# Designing a minibinder along a strand edge of YbeY

The edge of a β-strand poses a particular chemical problem. Its backbone offers hydrogen bonds that almost any partner strand could make, so selective recognition depends on side chains fitting the surfaces to either side. Here that edge belongs to the rRNA maturation RNase YbeY from Roseococcus, and its partner is a 65-residue minibinder.

Target sequence: MPRAEALARRAVEAALADQGATGHLTLLLTDDAEIRRLNGGFRGKEKATNVLSFPAPYGSLTLGDLALSLGVVRREAESEGRRLSAHYAHLIVHGVLHLLGHDHLVAGDAVVMERAEARIMHRLGLPNPWRTRWIDGGVVV

Starting binder: MSSRYLLIIVYRDENGRLQSEAFELEEGSEASRRVFELLRELNTDSPEAWRRLLEEIRRIIKEAQ

Predicted starting complex, target first:
Amino acid sequence: MPRAEALARRAVEAALADQGATGHLTLLLTDDAEIRRLNGGFRGKEKATNVLSFPAPYGSLTLGDLALSLGVVRREAESEGRRLSAHYAHLIVHGVLHLLGHDHLVAGDAVVMERAEARIMHRLGLPNPWRTRWIDGGVVV
Amino acid sequence: MSSRYLLIIVYRDENGRLQSEAFELEEGSEASRRVFELLRELNTDSPEAWRRLLEEIRRIIKEAQ
Repeated sequence: MPRAEALARRAVEAALADQGATGHLTLLLTDDAEIRRLNGGFRGKEKATNVLSFPAPYGSLTLGDLALSLGVVRREAESEGRRLSAHYAHLIVHGVLHLLGHDHLVAGDAVVMERAEARIMHRLGLPNPWRTRWIDGGVVV
Repeated sequence: MSSRYLLIIVYRDENGRLQSEAFELEEGSEASRRVFELLRELNTDSPEAWRRLLEEIRRIIKEAQ
């Protein structure tokens, strides 16, 4: 995926601006095997998570770390009919919101997080990830 | 054989502007171990401290070439 660094920076910037937040973070782009090791070793969860978030301790001036498998991103984009770059940006936005303390374990929190993601993606000029069937990069017959 | 991955650091410079730098690392290498140790130890929003960190990461990677 060309310009993965620049798109990551834009996605982080848009998410921080939407949330009125600041800070530093790292993003690891790796393969499926490495993601499985990281997920198992740090969070004990090996499924459902397509982006790993490792928040920094409370009071830290850094936000934390994100890890993402490009293989997972590609396969999910294809299966959902989304452009690779749009899905990549969405997963980064999703991860940044987690680093900022958002979650989606309960319905109310999920709605807040999904609305923020939609706003941020709109600022990036990308499709709302929660609008189904209107396929980024594809044709719906 | 070893996998390579891309580490992207997103940080703010002295002007408060968001910047990024990408580093290609080899899984399991001494260089990657040293880089992640530096990142784990740093807890600051000081632009100078981040500049120094990035300089050290560049040095570690150059030494590994």

All structures are computed, and every verdict on binding comes from a prediction of the interface, not an experiment.

The binder's first strand pairs with the target strand running from His24 to Thr30, while its second lies against the helix bearing target Glu5, Arg9 and Val12. Each variant alters the incumbent, the best binder so far, and is compared with it.

## The paired strand

How does the binder respond to p.Leu6Val/p.Ile8Lys? Predicted affinity falls sharply, and the starting design stays. Binder Leu6 lies against target Leu29, and Ile8 against target Glu5, Leu27 and Leu29, but the variant has no reliably modelled binding position. Burying lysine's charge among leucines is a plausible cause, though the smaller valine may contribute.

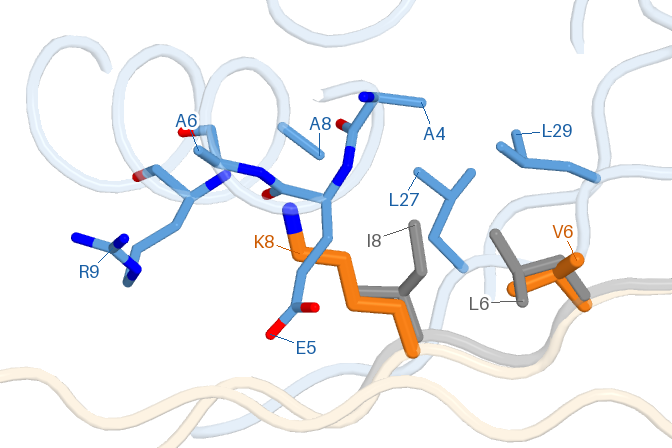
The p.Leu6Val/p.Ile8Lys variant is laid onto the starting pose near target Glu5, Leu27 and Leu29, with old side chains gray, new ones orange and target residues blue. Throughout, dashed lines are the polar contacts of just the one model drawn; the text counts only contacts that most of the models share.

What does a larger ring, p.Tyr11Trp, do? Predicted affinity is essentially unchanged, and the incumbent stands. Either aromatic side chain rests on target His24, and tryptophan's extra surface finds no new partner.

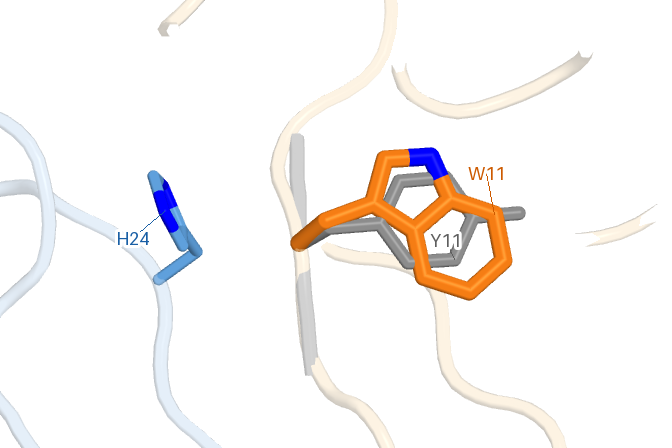
The p.Tyr11Trp substitution is shown beside target His24.

And p.Leu6Phe/p.Val10Ile? This variant scores above the incumbent and replaces it. Binder Phe6 keeps the backbone bond to target Leu29 and reaches target Met1, while Ile10, like valine, sits against target Val12 and Leu25. Both add nonpolar bulk, which may fill the interface better, but their shares cannot be separated.

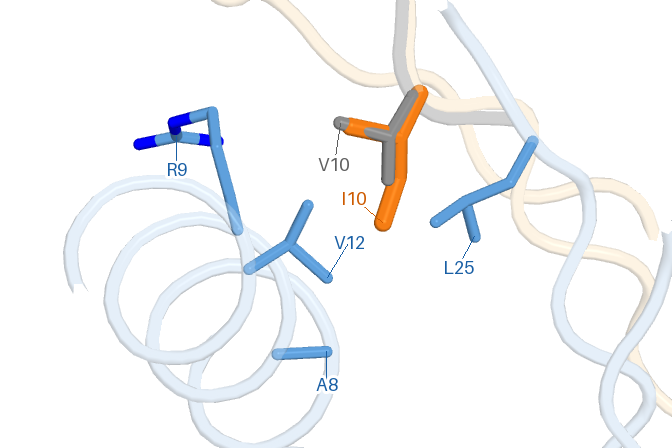
The p.Val10Ile substitution appears with target Ala8, Arg9, Val12 and Leu25.

What follows from p.Ser3Glu/p.Ile8Leu/p.Tyr11Lys? The variant scores far below the incumbent and is dropped. No dependable complex emerges, so explanations are tentative. Glutamate brings like charge to a position that hydrogen-bonds with target Asp31, leucine lacks isoleucine's strand-favoring β-branch, and lysine removes the ring near target His24.

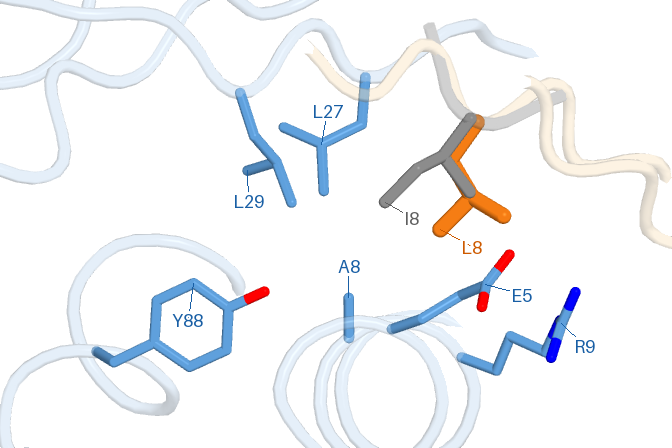
The p.Ile8Leu substitution is drawn among target Glu5, Leu27, Leu29 and Tyr88.

Does shortening side chains with p.Ile8Val/p.Glu27Asp matter? Predicted affinity holds about level, so neither is adopted. Binder Val8 retains its backbone bond and packing with target Leu27 but loses target Glu5 and Leu29. Binder Asp27 loses the salt bridge to target Arg37 and remains near the like-charged target Glu34. Those lost contacts appear dispensable here.

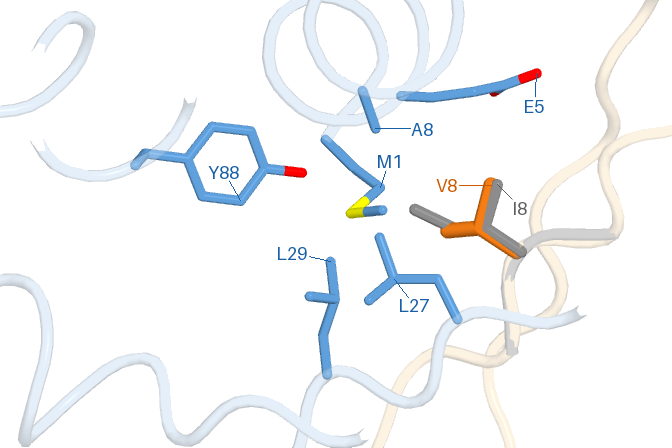
The p.Ile8Val substitution is shown with target Glu5, Leu27 and Leu29.

## The strand's ends and neighboring loops

What happens with p.Arg12Thr, where the binder strand meets a target loop? It is predicted to boost binding and is carried forward. Arginine hydrogen-bonds to target Thr22; threonine instead bonds to the backbone of target Gly23, and its own backbone engages target His24. Binder Leu18 also reaches target Leu16. A short, β-branched polar residue probably lets this end settle closer.

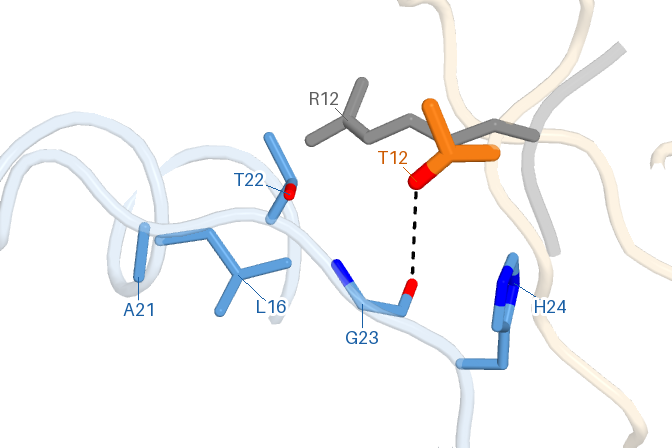
The p.Arg12Thr substitution appears beside target Thr22, Gly23 and His24.

How does p.Phe6Met/p.Ile9Phe fare? Predicted affinity falls, and the incumbent remains. Binder Met6 keeps target Leu29 but loses target Met1, while Phe9 presses on target Thr26, which isoleucine only grazes. Binder Asn43 also loses its hydrogen bonds to target Ser60 and Leu61. New packing elsewhere apparently fails to compensate.

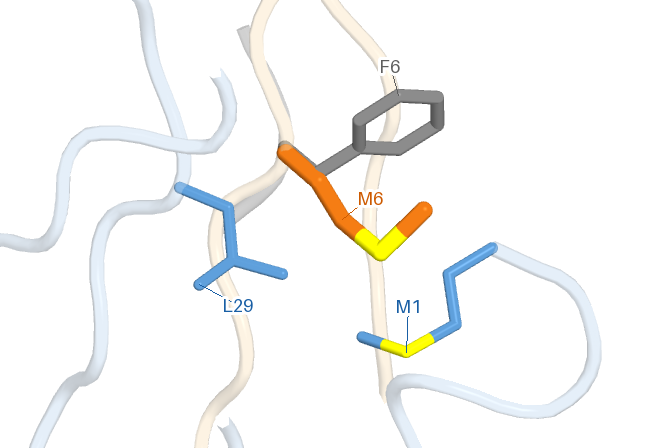
The p.Phe6Met substitution is drawn with target Met1 and Leu29.

What about p.Ser3Arg/p.Tyr11Trp/p.Gln19Arg? It scores below the incumbent and is set aside. Binder Arg3 turns serine's hydrogen bond with target Asp31 into a salt bridge, but approaches target Arg37. Binder Trp11 still rests on target His24, and Arg19, like glutamine, only brushes target Arg9. Binder Asn43 again loses its bonds. Repulsion between arginines may contribute, though no substitution is isolated.

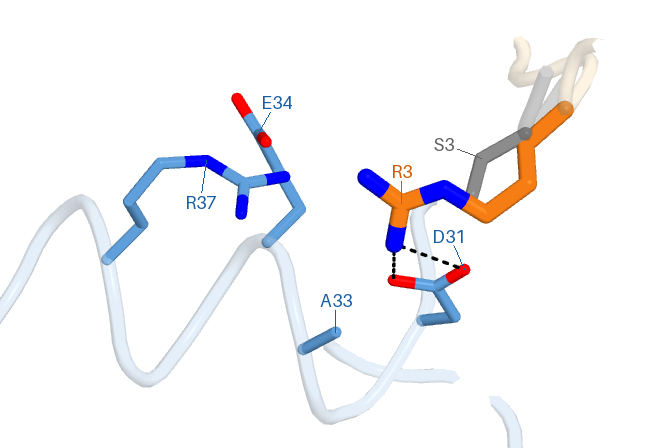
The p.Ser3Arg substitution is shown near target Asp31, Glu34 and Arg37.

Where does p.Phe6Ile/p.Gln19Ala/p.Phe36Leu land? It is predicted to diminish binding and is not kept. Binder Ile6 preserves phenylalanine's contacts with target Met1 and Leu29, and position 19 stays marginal. Binder Leu36 loses a faint touch on target Leu28, and Leu18 slips off target Arg9. These small shifts do not clearly explain the decline.

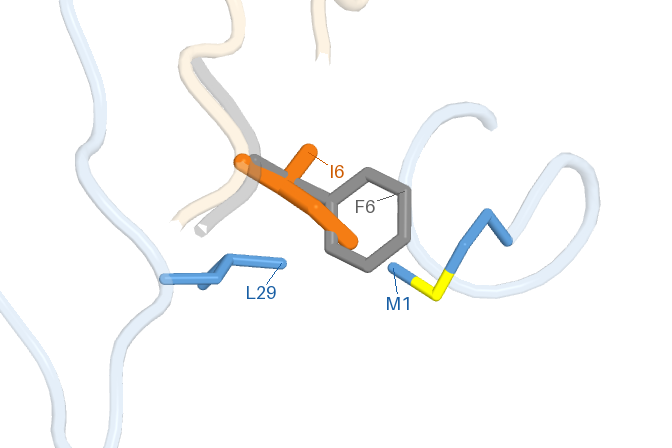
The p.Phe6Ile substitution appears against target Met1 and Leu29.

What does p.Ser3Arg do alone? It scores about even with the incumbent, which stays. The arginine exchanges serine's bond to target Asp31 for a salt bridge with target Glu34, again near target Arg37. On an exposed loop, competition from water and the nearby positive charge may cancel the attraction.

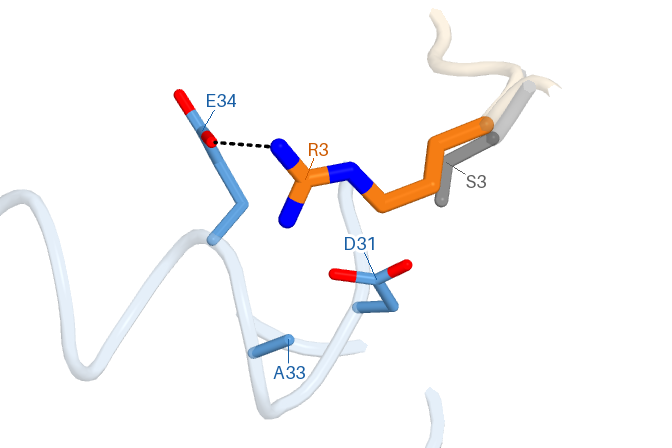
The p.Ser3Arg substitution is drawn with target Asp31, Ala33 and Glu34.

And in the combination p.Ser3Arg/p.Asn43Lys/p.Leu54Val? Predicted affinity rises, making this the new incumbent. Binder Arg3 pairs with target Asp31. Binder Lys43 gives up asparagine's contacts with target Ser60 and Leu61, and position 54 has no lasting target contact before or after. Meanwhile binder Thr12 gains a hydrogen bond to target Thr22, Asp45 gains one to target His24, and Ile10 reaches target Ala8. Since Arg3 alone is neutral, the gain probably needs at least one of its companions, perhaps through a reseating of the binder.

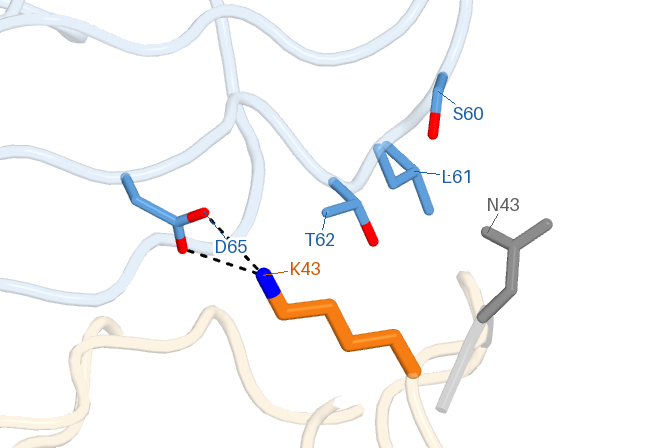
The p.Asn43Lys substitution is shown by target Ser60, Leu61 and Thr62.

What is the effect of p.Thr12Arg/p.Ser46Asp? Predicted affinity drops, and the incumbent holds. Binder Arg12 keeps bonds to target Thr22 and His24 but loses those to Gly23, while Asp46 loses serine's glancing contact with target His24. This agrees with the earlier preference for threonine, although aspartate may share the blame.

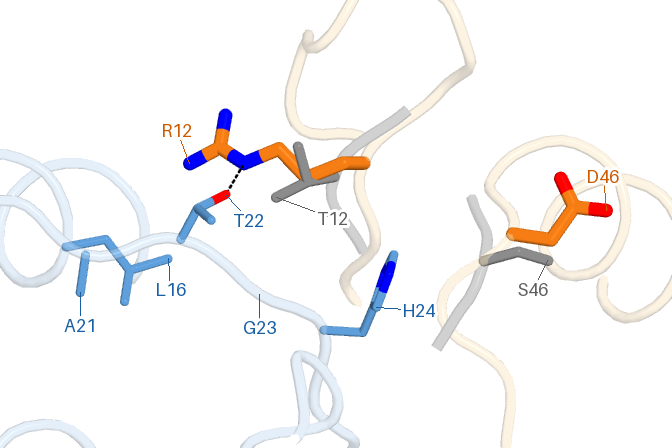
The p.Thr12Arg/p.Ser46Asp substitutions appear near target Thr22, Gly23 and His24.

## Side chains along the sheet

How does p.Tyr11Trp behave in this background? Predicted affinity hardly moves, so tyrosine stays. Both rings again lean on target His24, suggesting that tyrosine already covers the useful surface.

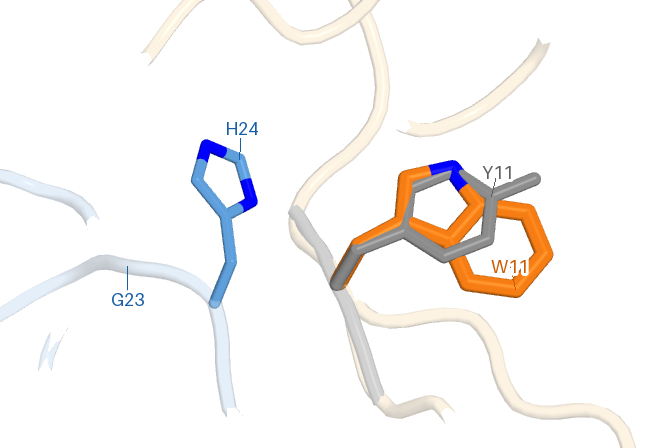
The p.Tyr11Trp substitution is drawn beside target Gly23 and His24.

What comes of p.Phe6Tyr/p.Glu21Leu? It is predicted to diminish binding greatly and is discarded. Binder Tyr6 keeps phenylalanine's contacts and adds a hydrogen bond to the backbone of target Met1. Binder Leu21, however, loses the backbone bond that Glu21 makes to target Glu5, and Thr12 lets go of target Thr22. Either the hydroxyl or the leucine could be shifting the binder, but the contacts leave the size of the fall unexplained.

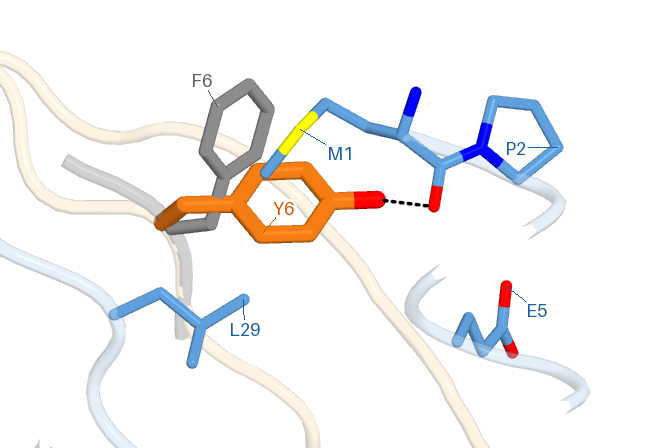
The p.Phe6Tyr substitution is shown with target Met1, Pro2, Glu5 and Leu29.

What does p.Phe6Gln do by itself? It scores below the incumbent, so phenylalanine remains. Glutamine retains the backbone bond and packing with target Leu29 but misses target Met1, and binder Thr12 loses its bond to target Thr22. This isolated change suggests that a polar amide is a poor substitute for a nonpolar ring here.

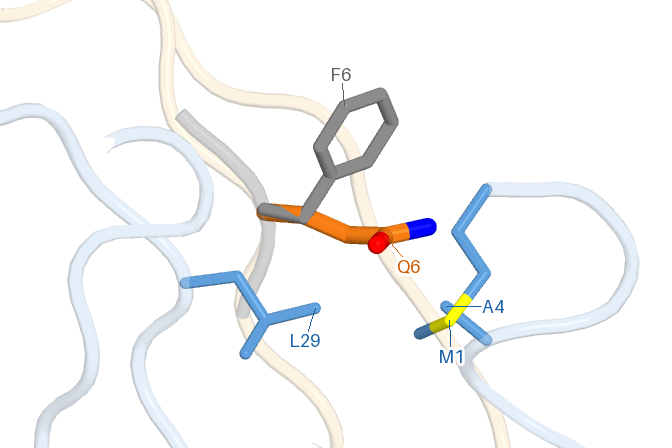
The p.Phe6Gln substitution appears with target Met1, Ala4 and Leu29.

How does p.Tyr5Phe/p.Leu38Ala compare? Predicted affinity rises, and both substitutions are kept. Binder Phe5 covers target Leu28 and Thr30 just as tyrosine does, while helix position 38 stays clear of the target. Shedding a hydroxyl may ease burial of the ring, or alanine may act through the binder's fold; the contacts cannot decide.

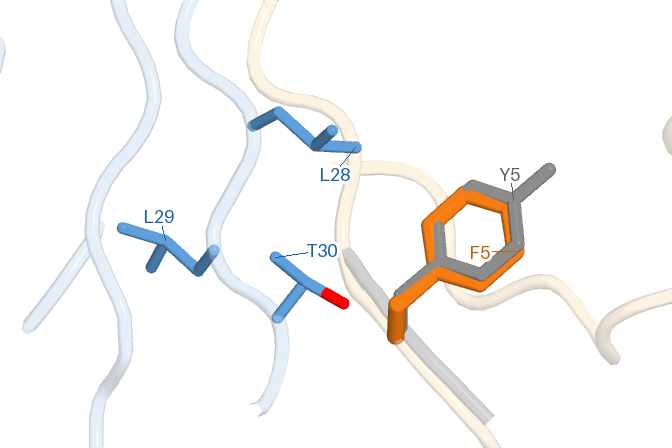
The p.Tyr5Phe substitution is drawn against target Leu28, Leu29 and Thr30.

What about p.Phe5Tyr/p.Ile9Val/p.Leu42Gln? The variant scores below the incumbent and is left behind. Binder Tyr5 still meets target Leu28 and Thr30, Val9 only skims the target strand, and position 42 remains out of contact. Binder Arg3 also moves near target Arg37. The result fits a preference for Phe5 without isolating it.

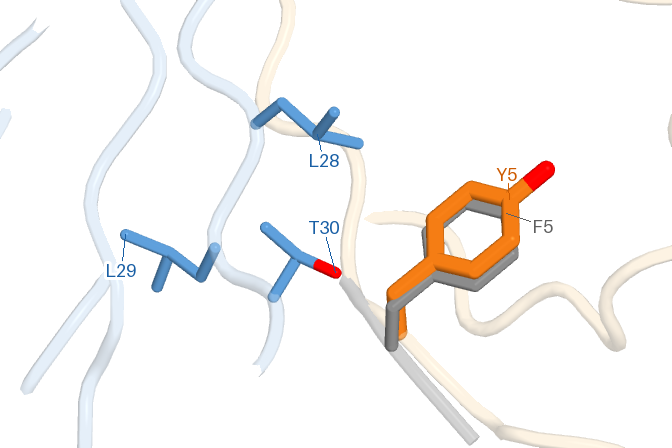
The p.Phe5Tyr substitution is shown beside target Leu28, Leu29 and Thr30.

## What this target wants

The best design is the variant produced by p.Tyr5Phe/p.Leu38Ala, which scores far above the start and has a confidently predicted interface. In full, it carries p.Ser3Arg/p.Tyr5Phe/p.Leu6Phe/p.Val10Ile/p.Arg12Thr/p.Leu38Ala/p.Asn43Lys/p.Leu54Val.

Its sequence: MSRRFFLIIIYTDENGRLQSEAFELEEGSEASRRVFEALRELKTDSPEAWRRLVEEIRRIIKEAQ

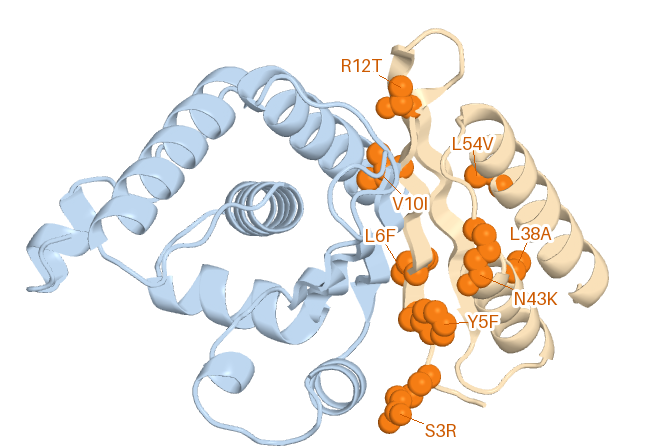
The whole final complex shows the target in pale blue, the binder in pale orange and side chains differing from the start as orange spheres.

The predictions favor a binder strand whose positions 6, 8, 10 and 12 pair with the backbone of target Leu29, Leu27, Leu25 and Gly23. Along it they favor phenylalanine at 6 against target Met1 and Leu29, β-branched nonpolar residues at 8 and 10, and a short, polar threonine at 12. On the other face, phenylalanine appears preferable at 5, while tyrosine and tryptophan serve equally at 11.

Around this core, binder Leu18, Ser20, Glu21 and Ala22 meet the target helix, and Asp45 and Trp50 engage target His24 and the loop from Ser60 to Thr62. Of these, only Glu21 is varied, so their ideal chemistry remains open.

The predictions argue against glutamine at binder position 6 and arginine at 12. Lysine or leucine at 8, glutamate at 3, lysine at 11, tyrosine at 6 and leucine at 21 also warrant caution, although each appears only alongside other substitutions. Salt bridges at the rim show little predicted benefit by themselves; a snug, largely nonpolar fit along the paired strand seems to matter more.